# Pairing a minibinder with a strand of a bacterial Aha1-like protein

An arginine stands out at this site, offering a binder backbone hydrogen bonds, a long side chain to lean against and a positive charge. It belongs to our target, a bacterial Activator of Hsp90 ATPase homologue 1/2-like C-terminal domain-containing protein.

Target: MNQPSPAHELLVRKNITVAASPERAFEVFAREMGSWWPLPTHHIGAAEAVDVVVEPFAGGRWFERGADGIECDWGGVIAWEPPHRLLLAWELDAEWKHDPSVRSEVEVRFVPEGGGTRVELEHRKLSVFGERAAELRGILDSPGGWGGMLQEFAAKAR

Starting 91-residue minibinder: SWYENVSKLYEKHPSLLGLFNLKFFKGKNGLAFRLSAKKPFESEEERDKKGDELYKAVLEEFKDEDVIIILSLIQDEDGKFVAKVAVYPNR

Backbone model:
């Protein structure tokens, strides 16, 4: 009969409402990512990460900058459509190393709602992680992943 | 405080809240709680509808509180459709 498809349609989807306008929410998420991303515990470079940058155009880079001045790529920008939509290519493999061939997608939409913004995040195409896709979905869904990171974002997006 | 807000949720939405288990826990910034689906929903569409209804009910009841409210829409490894809403104190 029907059997589970562990890699089929595996994704992380979160909705959160912030008091900020769509313009402010987009600004905080994309342009000020370094102010809320938990860099002390969530970086890939050898040195202490001091910033993370999302270049503000399609085809741009998404990378961290270390205290040693070294930039380590996390991925790229597929769509830059302020204030309503950001689409990022996540190019970190299951060992948290940069590999452009292991590409999943993070889409963030900023929808006006009442006097604020509903922020809709979806991390999809997790099947690229193969047999580790379910493991990665669990990590990304957890407080150590998008659950906790969106809490930090919301605290800034006021 | 939060006891009154949660009590009002159950008073105003008994059928909806009956689909979810309430659990309080200690979060990073203090006491938090989570409302998680007791059982998988029959479809993605029903999960989304009930999750959104819960999310909106919690938003309204906590509108005067300094909180962060997160809706999670989950399809687990068995393909089952579940939802949860978590409420955290803001920093």

The structures are computed, as is every verdict on whether binding rises, falls or holds; nothing is measured.

That arginine is R13. The binder's strand 3 pairs with the target's backbone at R13 and N15, its helix 3 lies over the same target strand, and its loops reach target E152 and R158. Each candidate makes replacements in the running best, initially the starting binder.

## I68W and D76Q

On strand 3, I68 nestles against target I16, Q151 and A154, while D76 grazes target L10 and R137. Replacing both brings a large predicted loss. The model cannot place the binder reliably. Tryptophan may be too bulky between the target's strand and helix, though D76Q could contribute.

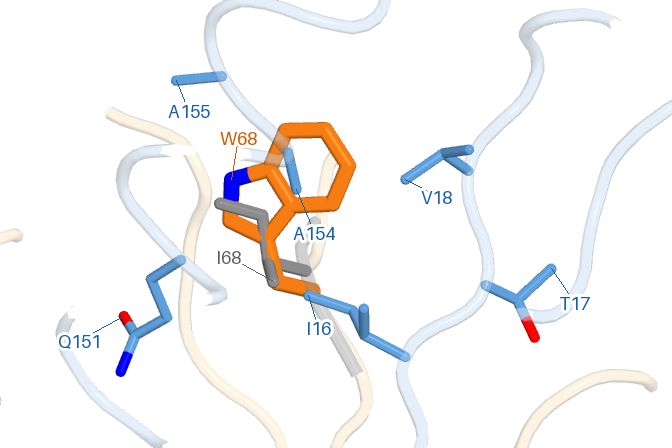
I68W, with the old side chain gray, the new one orange, and target residues including I16, Q151 and A154 blue. The close-ups each come from a single predicted structure, whose polar contacts are dashed; the discussion ignores those that don't recur across predictions.

## Q75E, D78Y and N90W

Q75 on strand 3 skims target E9, L10 and R137. In loops, D78 brushes target P4 and N90 hydrogen-bonds to target R158. Predicted binding is about unchanged. E75 bonds to target H8, Y78 lies along the target's N-terminus, and W90 rests on target A155 and R158. These contacts may merely offset the lost bond, and the candidate is dropped.

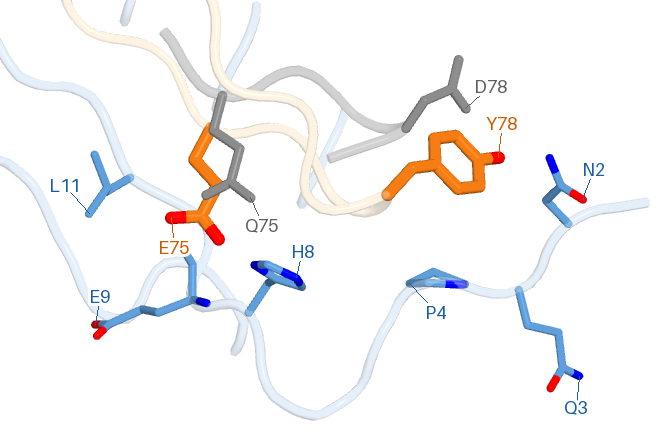
Q75E and D78Y with target N2, Q3, P4 and H8.

## A37L and L73F

A37 on strand 2 has no lasting target contact; L73 on strand 3 pairs backbones with target R13 and leans against it. The predicted effect is neutral, so the running best stands. F73 keeps both interactions, suggesting that a ring adds little over leucine.

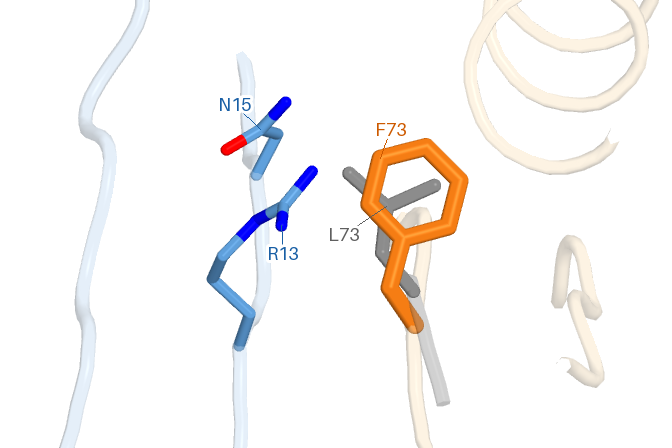
L73F with target R13 and N15.

## R34V and L73F

L73, against target R13, is now replaced along with R34, a strand 2 residue off the interface. Again, expected affinity hardly moves and nothing is kept. F73 reproduces leucine's contacts, so the two look interchangeable.

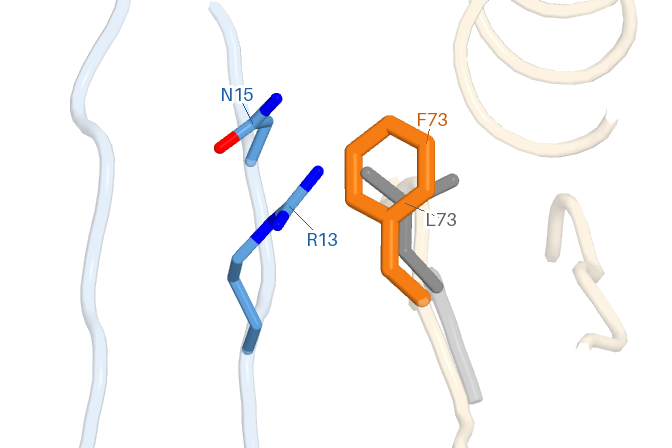
L73F beside target R13 and N15.

## I69V and I70M

On strand 3, I69 only grazes target N15, I16 and T17, while I70 sits against target K14 and I16. This pair is predicted to strengthen binding and becomes the running best. V69 pairs backbones with target T17 and packs against it, while M70 additionally reaches target G147. Flexible methionine plausibly fills the space beside that helical glycine, though neither replacement is tested alone.

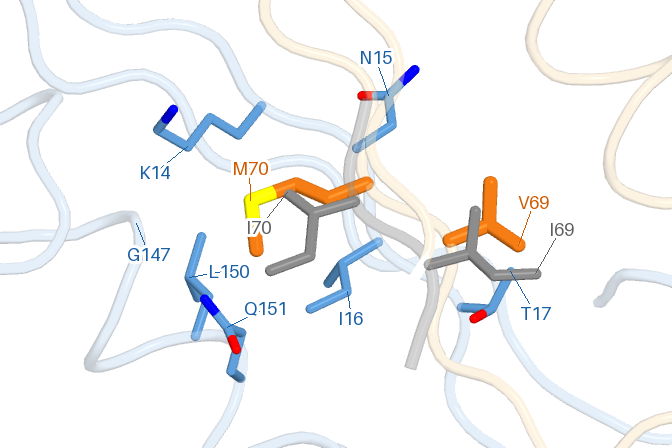
I69V and I70M with target K14, I16, T17 and G147.

## W2F and L73Y

W2 in helix 1 has no steady partner on the target; L73 lies on target R13. By the model, this candidate is far less likely to bind. Y73 adds a hydrogen bond to target N15, but binder E44 loses its salt bridge to target R13, and contacts with target T17 thin out. Removing tryptophan might disturb the binder's own fold.

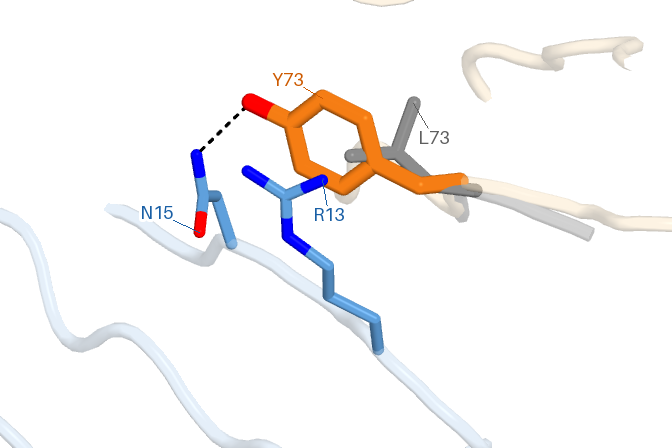
L73Y with target R13 and N15.

## R47E and V69I

R47 in helix 3 sits near the like-charged target R13, and V69 holds target T17. The predicted effect is strongly negative. E47 finds no stable target contact, and I69 retains only its backbone pairing. Reversing an apparently repulsive charge creates no salt bridge at that position, though either replacement could be responsible for the loss.

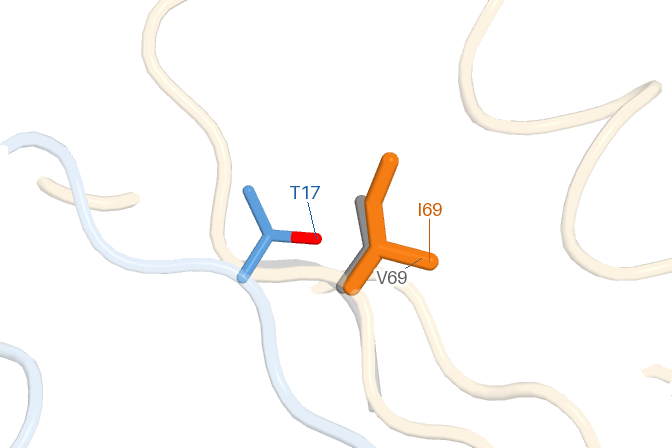
V69I with target T17.

## N5L, K56N and L73Y

N5 in helix 1 and K56 in helix 3 lack steady target contacts, while L73 rests on target R13. The result is a large predicted gain, and all three replacements are carried forward. Y73 again bonds to target N15, and binder Y55 now meets target E113. Since the same tyrosine accompanied a loss with W2F, the helix replacements may matter, perhaps by adjusting the fold.

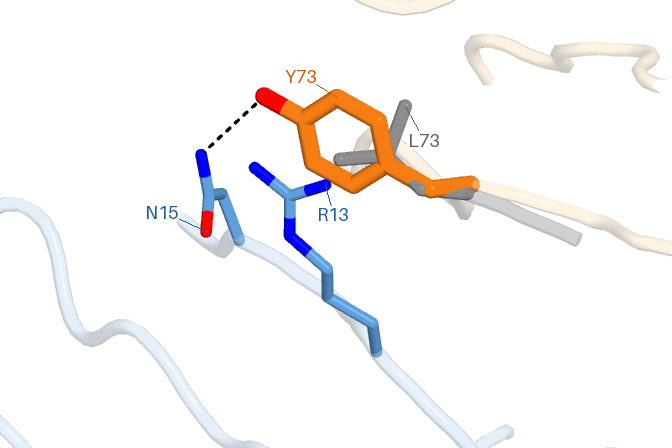
L73Y beside target R13 and N15.

## V69Y and R91E

V69 pairs with target T17; R91, at the binder's end, has no regular contact. These replacements are expected to reduce affinity sharply. No dependable binding arrangement emerges. A bulky ring at 69 may obstruct the strand pairing.

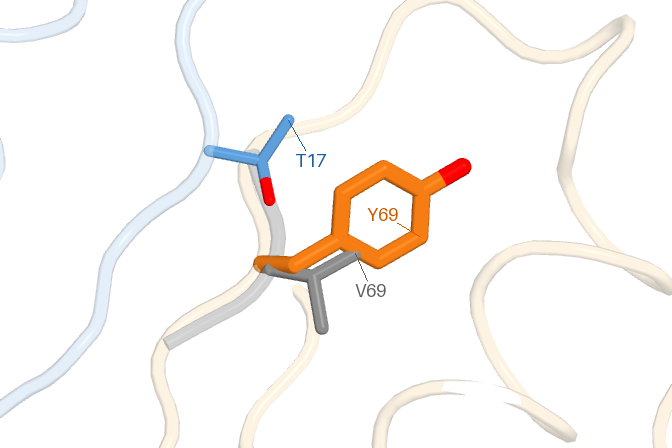
V69Y with target T17.

## R47F, I68V and Q75H

R47 neighbours target R13, I68 touches target I16, A154 and A155, and Q75 contacts target H8 and R137. Binding is predicted to weaken greatly. F47 only skims the arginine, H75 bonds to the backbone of target E9, and V68 falls short of target A155. Binder helix 3 also releases target E113, so lost packing may outweigh the new bonds.

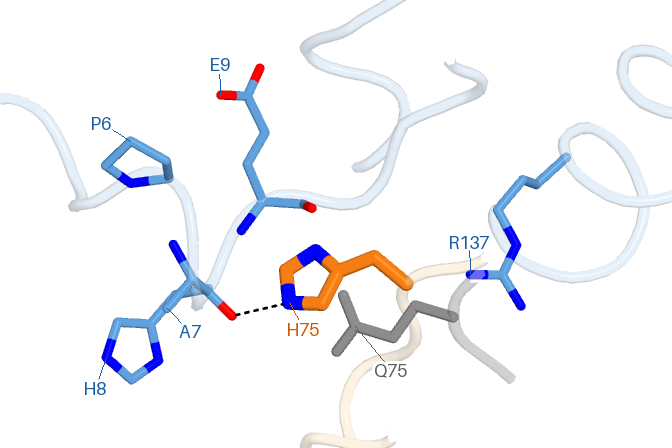
Q75H with target H8, E9 and R137.

## V69N and Y88N

V69 lies against target T17, and Y88 on strand 4 against target Q151. A large predicted loss follows. N69 keeps the backbone pairing without the packing, and N88 scarcely reaches its partner. Small, polar asparagine probably supplies too little nonpolar surface at one or both positions.

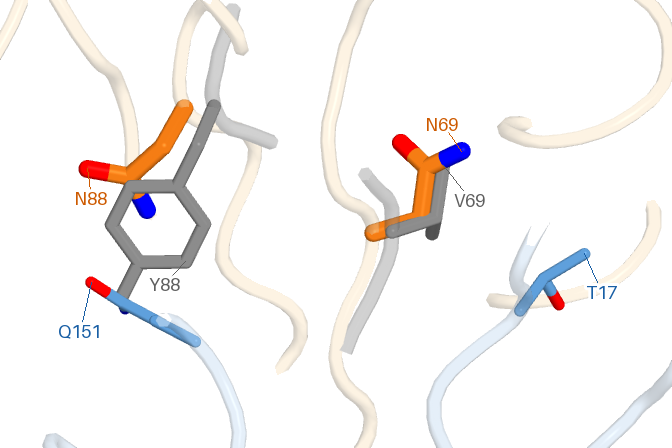
V69N and Y88N with target T17 and Q151.

## M70I and Y73F

M70 spans target I16 and G147; Y73 leans on target R13 and bonds to target N15. The model makes this candidate much less likely to bind. I70 no longer reaches the glycine, and F73 lacks the bonding hydroxyl. Both are plausible costs, as is binder Y55 leaving target E113.

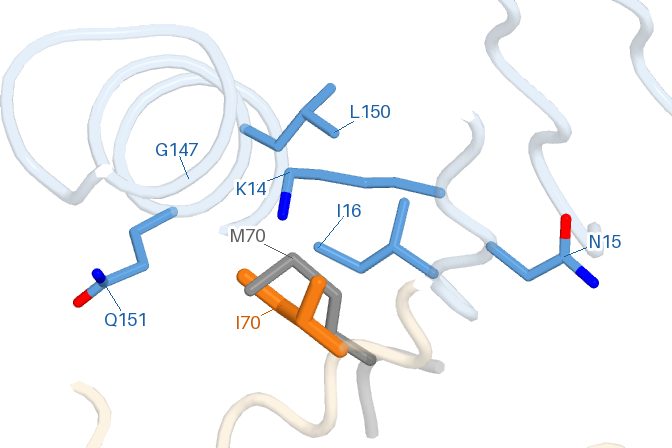
M70I with target K14, I16 and G147.

## E42F, Y73L and E77F

In the binder's loops, E42 has no settled contact and E77 touches target A134; Y73 engages target R13 and N15. Expected affinity falls steeply. L73 gives up the bond to target N15, and neither phenylalanine finds a new partner. Trading loop charges for greasy rings may be costly in itself.

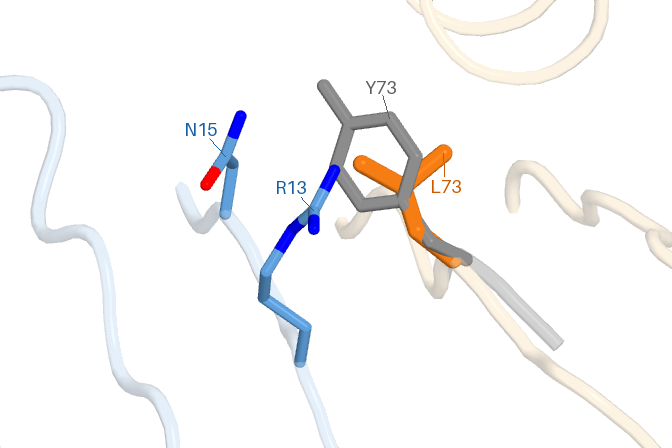
Y73L with target R13 and N15.

## V69T, M70V and F81M

V69 holds target T17, M70 contacts target I16 and G147, and F81 on strand 4 is off the interface. The predicted effect is negative and large. T69 loses the backbone pairing, V70 touches only target I16, and M81 gains nothing. This stretch of strand 3 seems to loosen with a polar residue beside a shorter one.

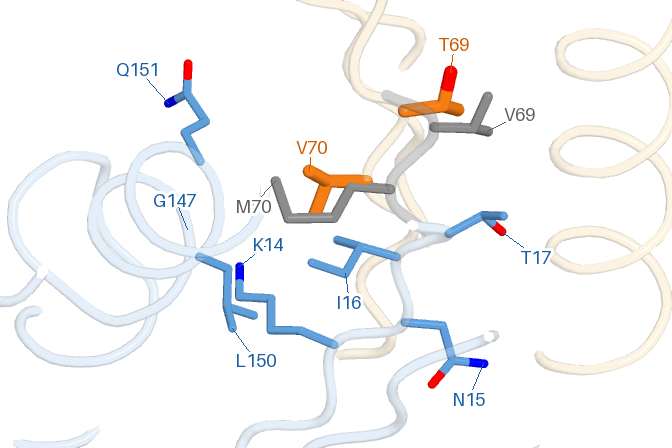
V69T and M70V with target I16, T17 and G147.

## D52E and Y73L

D52 in helix 3 has no persistent contact, while Y73 engages target R13 and N15. Predicted binding holds about level, leaving the running best in place. The bond to target N15 disappears, but E52 forms a salt bridge with target R118 and binder E44 regains target R13. Either these compensate, or tyrosine's hydroxyl matters little.

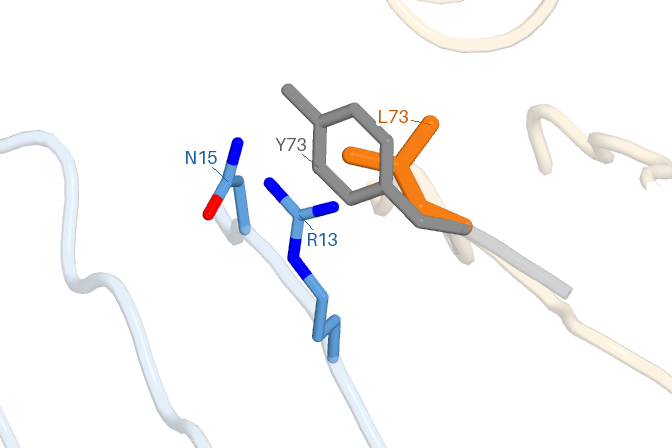
Y73L beside target R13 and N15.

## V69I and V82F

V69 pairs with and rests on target T17; V82 on strand 4 has no stable target contact. The combination is expected to enhance affinity and becomes the running best. I69 keeps all of valine's interactions and F82 adds none, so contacts do not explain the gain. Isoleucine's acceptability here casts suspicion on R47E in the earlier loss.

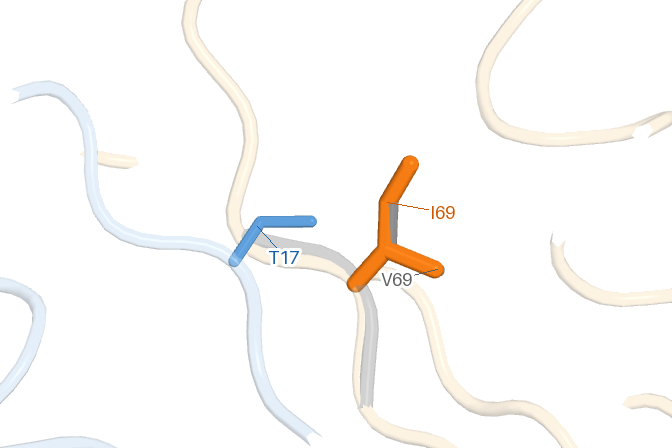
V69I beside target T17.

## I68N and I69L

I68 sits among target I16, A154 and A155, with I69 against target T17. These replacements are predicted to weaken binding. N68 bonds to the backbone of target T17 but loses target A155, while L69 keeps its hydrogen bonds without packing. The extra polar bond apparently does not repay the poorer nonpolar fit.

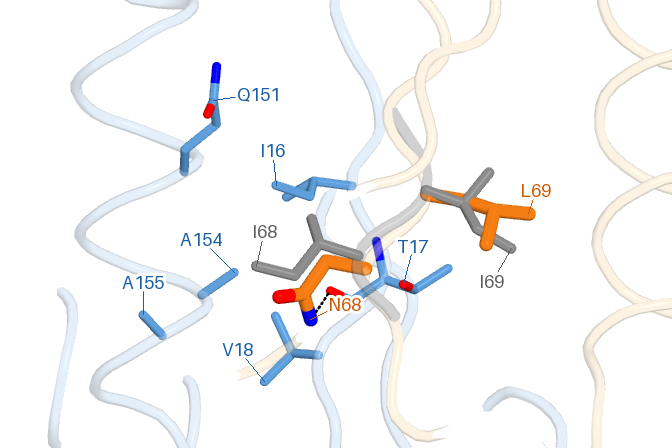
I68N and I69L with target I16, T17, A154 and A155.

## D48Q and Y73Q

D48 in helix 3 forms a salt bridge with target R13; Y73 lies on that arginine and bonds to target N15. The outcome is a predicted loss. Q48 only brushes the arginine, and Q73 stays against it but drops the bond to target N15. Losing the charge pair probably contributes, even though binder E44 re-forms its own.

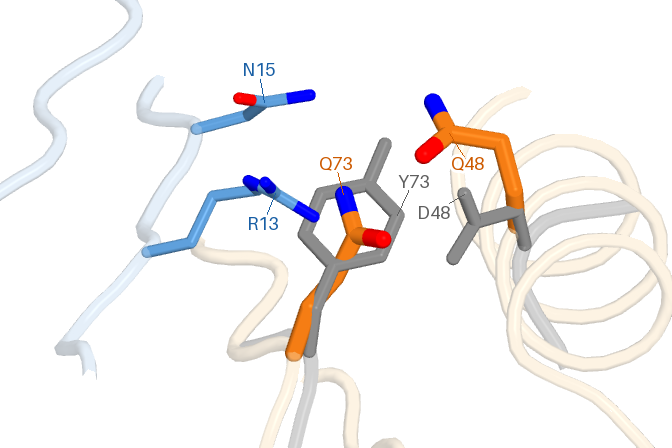
D48Q and Y73Q with target R13 and N15.

## The resulting design and what the target wants

The overall best comes from the V69I and V82F candidate. It differs from the start by N5L, K56N, I70M, L73Y and V82F, with position 69 back at isoleucine. Its interface is confidently modelled, and it is predicted to be far more likely to bind than the starting design.

Final sequence: SWYELVSKLYEKHPSLLGLFNLKFFKGKNGLAFRLSAKKPFESEEERDKKGDELYNAVLEEFKDEDVIIMLSYIQDEDGKFFAKVAVYPNR

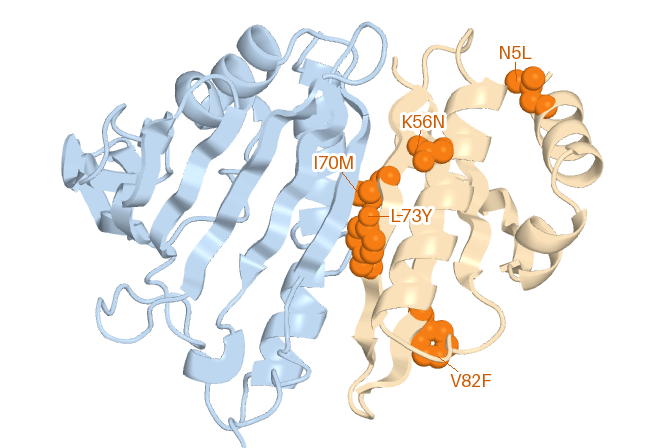
The final complex, with the target pale blue, the binder pale orange and side chains that differ from the start as orange spheres.

The predictions favor a binder strand paired with target R13, N15 and T17. Along it, they prefer isoleucine at 68 against target I16, A154 and A155, isoleucine or valine at 69, and methionine at 70, long enough to reach target G147. Tyrosine at 73 covers target R13 and bonds to target N15, although leucine does about as well alongside D52E.

Around that strand, the favored design sets aromatic Y55 against target T17, E113 and R118, and Y88 against target Q151. Complementary charges join binder D48, D66 and K28 to target R13, R158 and E152, respectively.

The predictions discourage bulky aromatic or polar residues at 68 and 69, shorter side chains at 70, and replacing R47 merely because its charge looks repulsive. Because replacements always come in groups, these preferences are inferences, and positions with no steady target contact, such as 2, 5, 56 and 82, may matter too.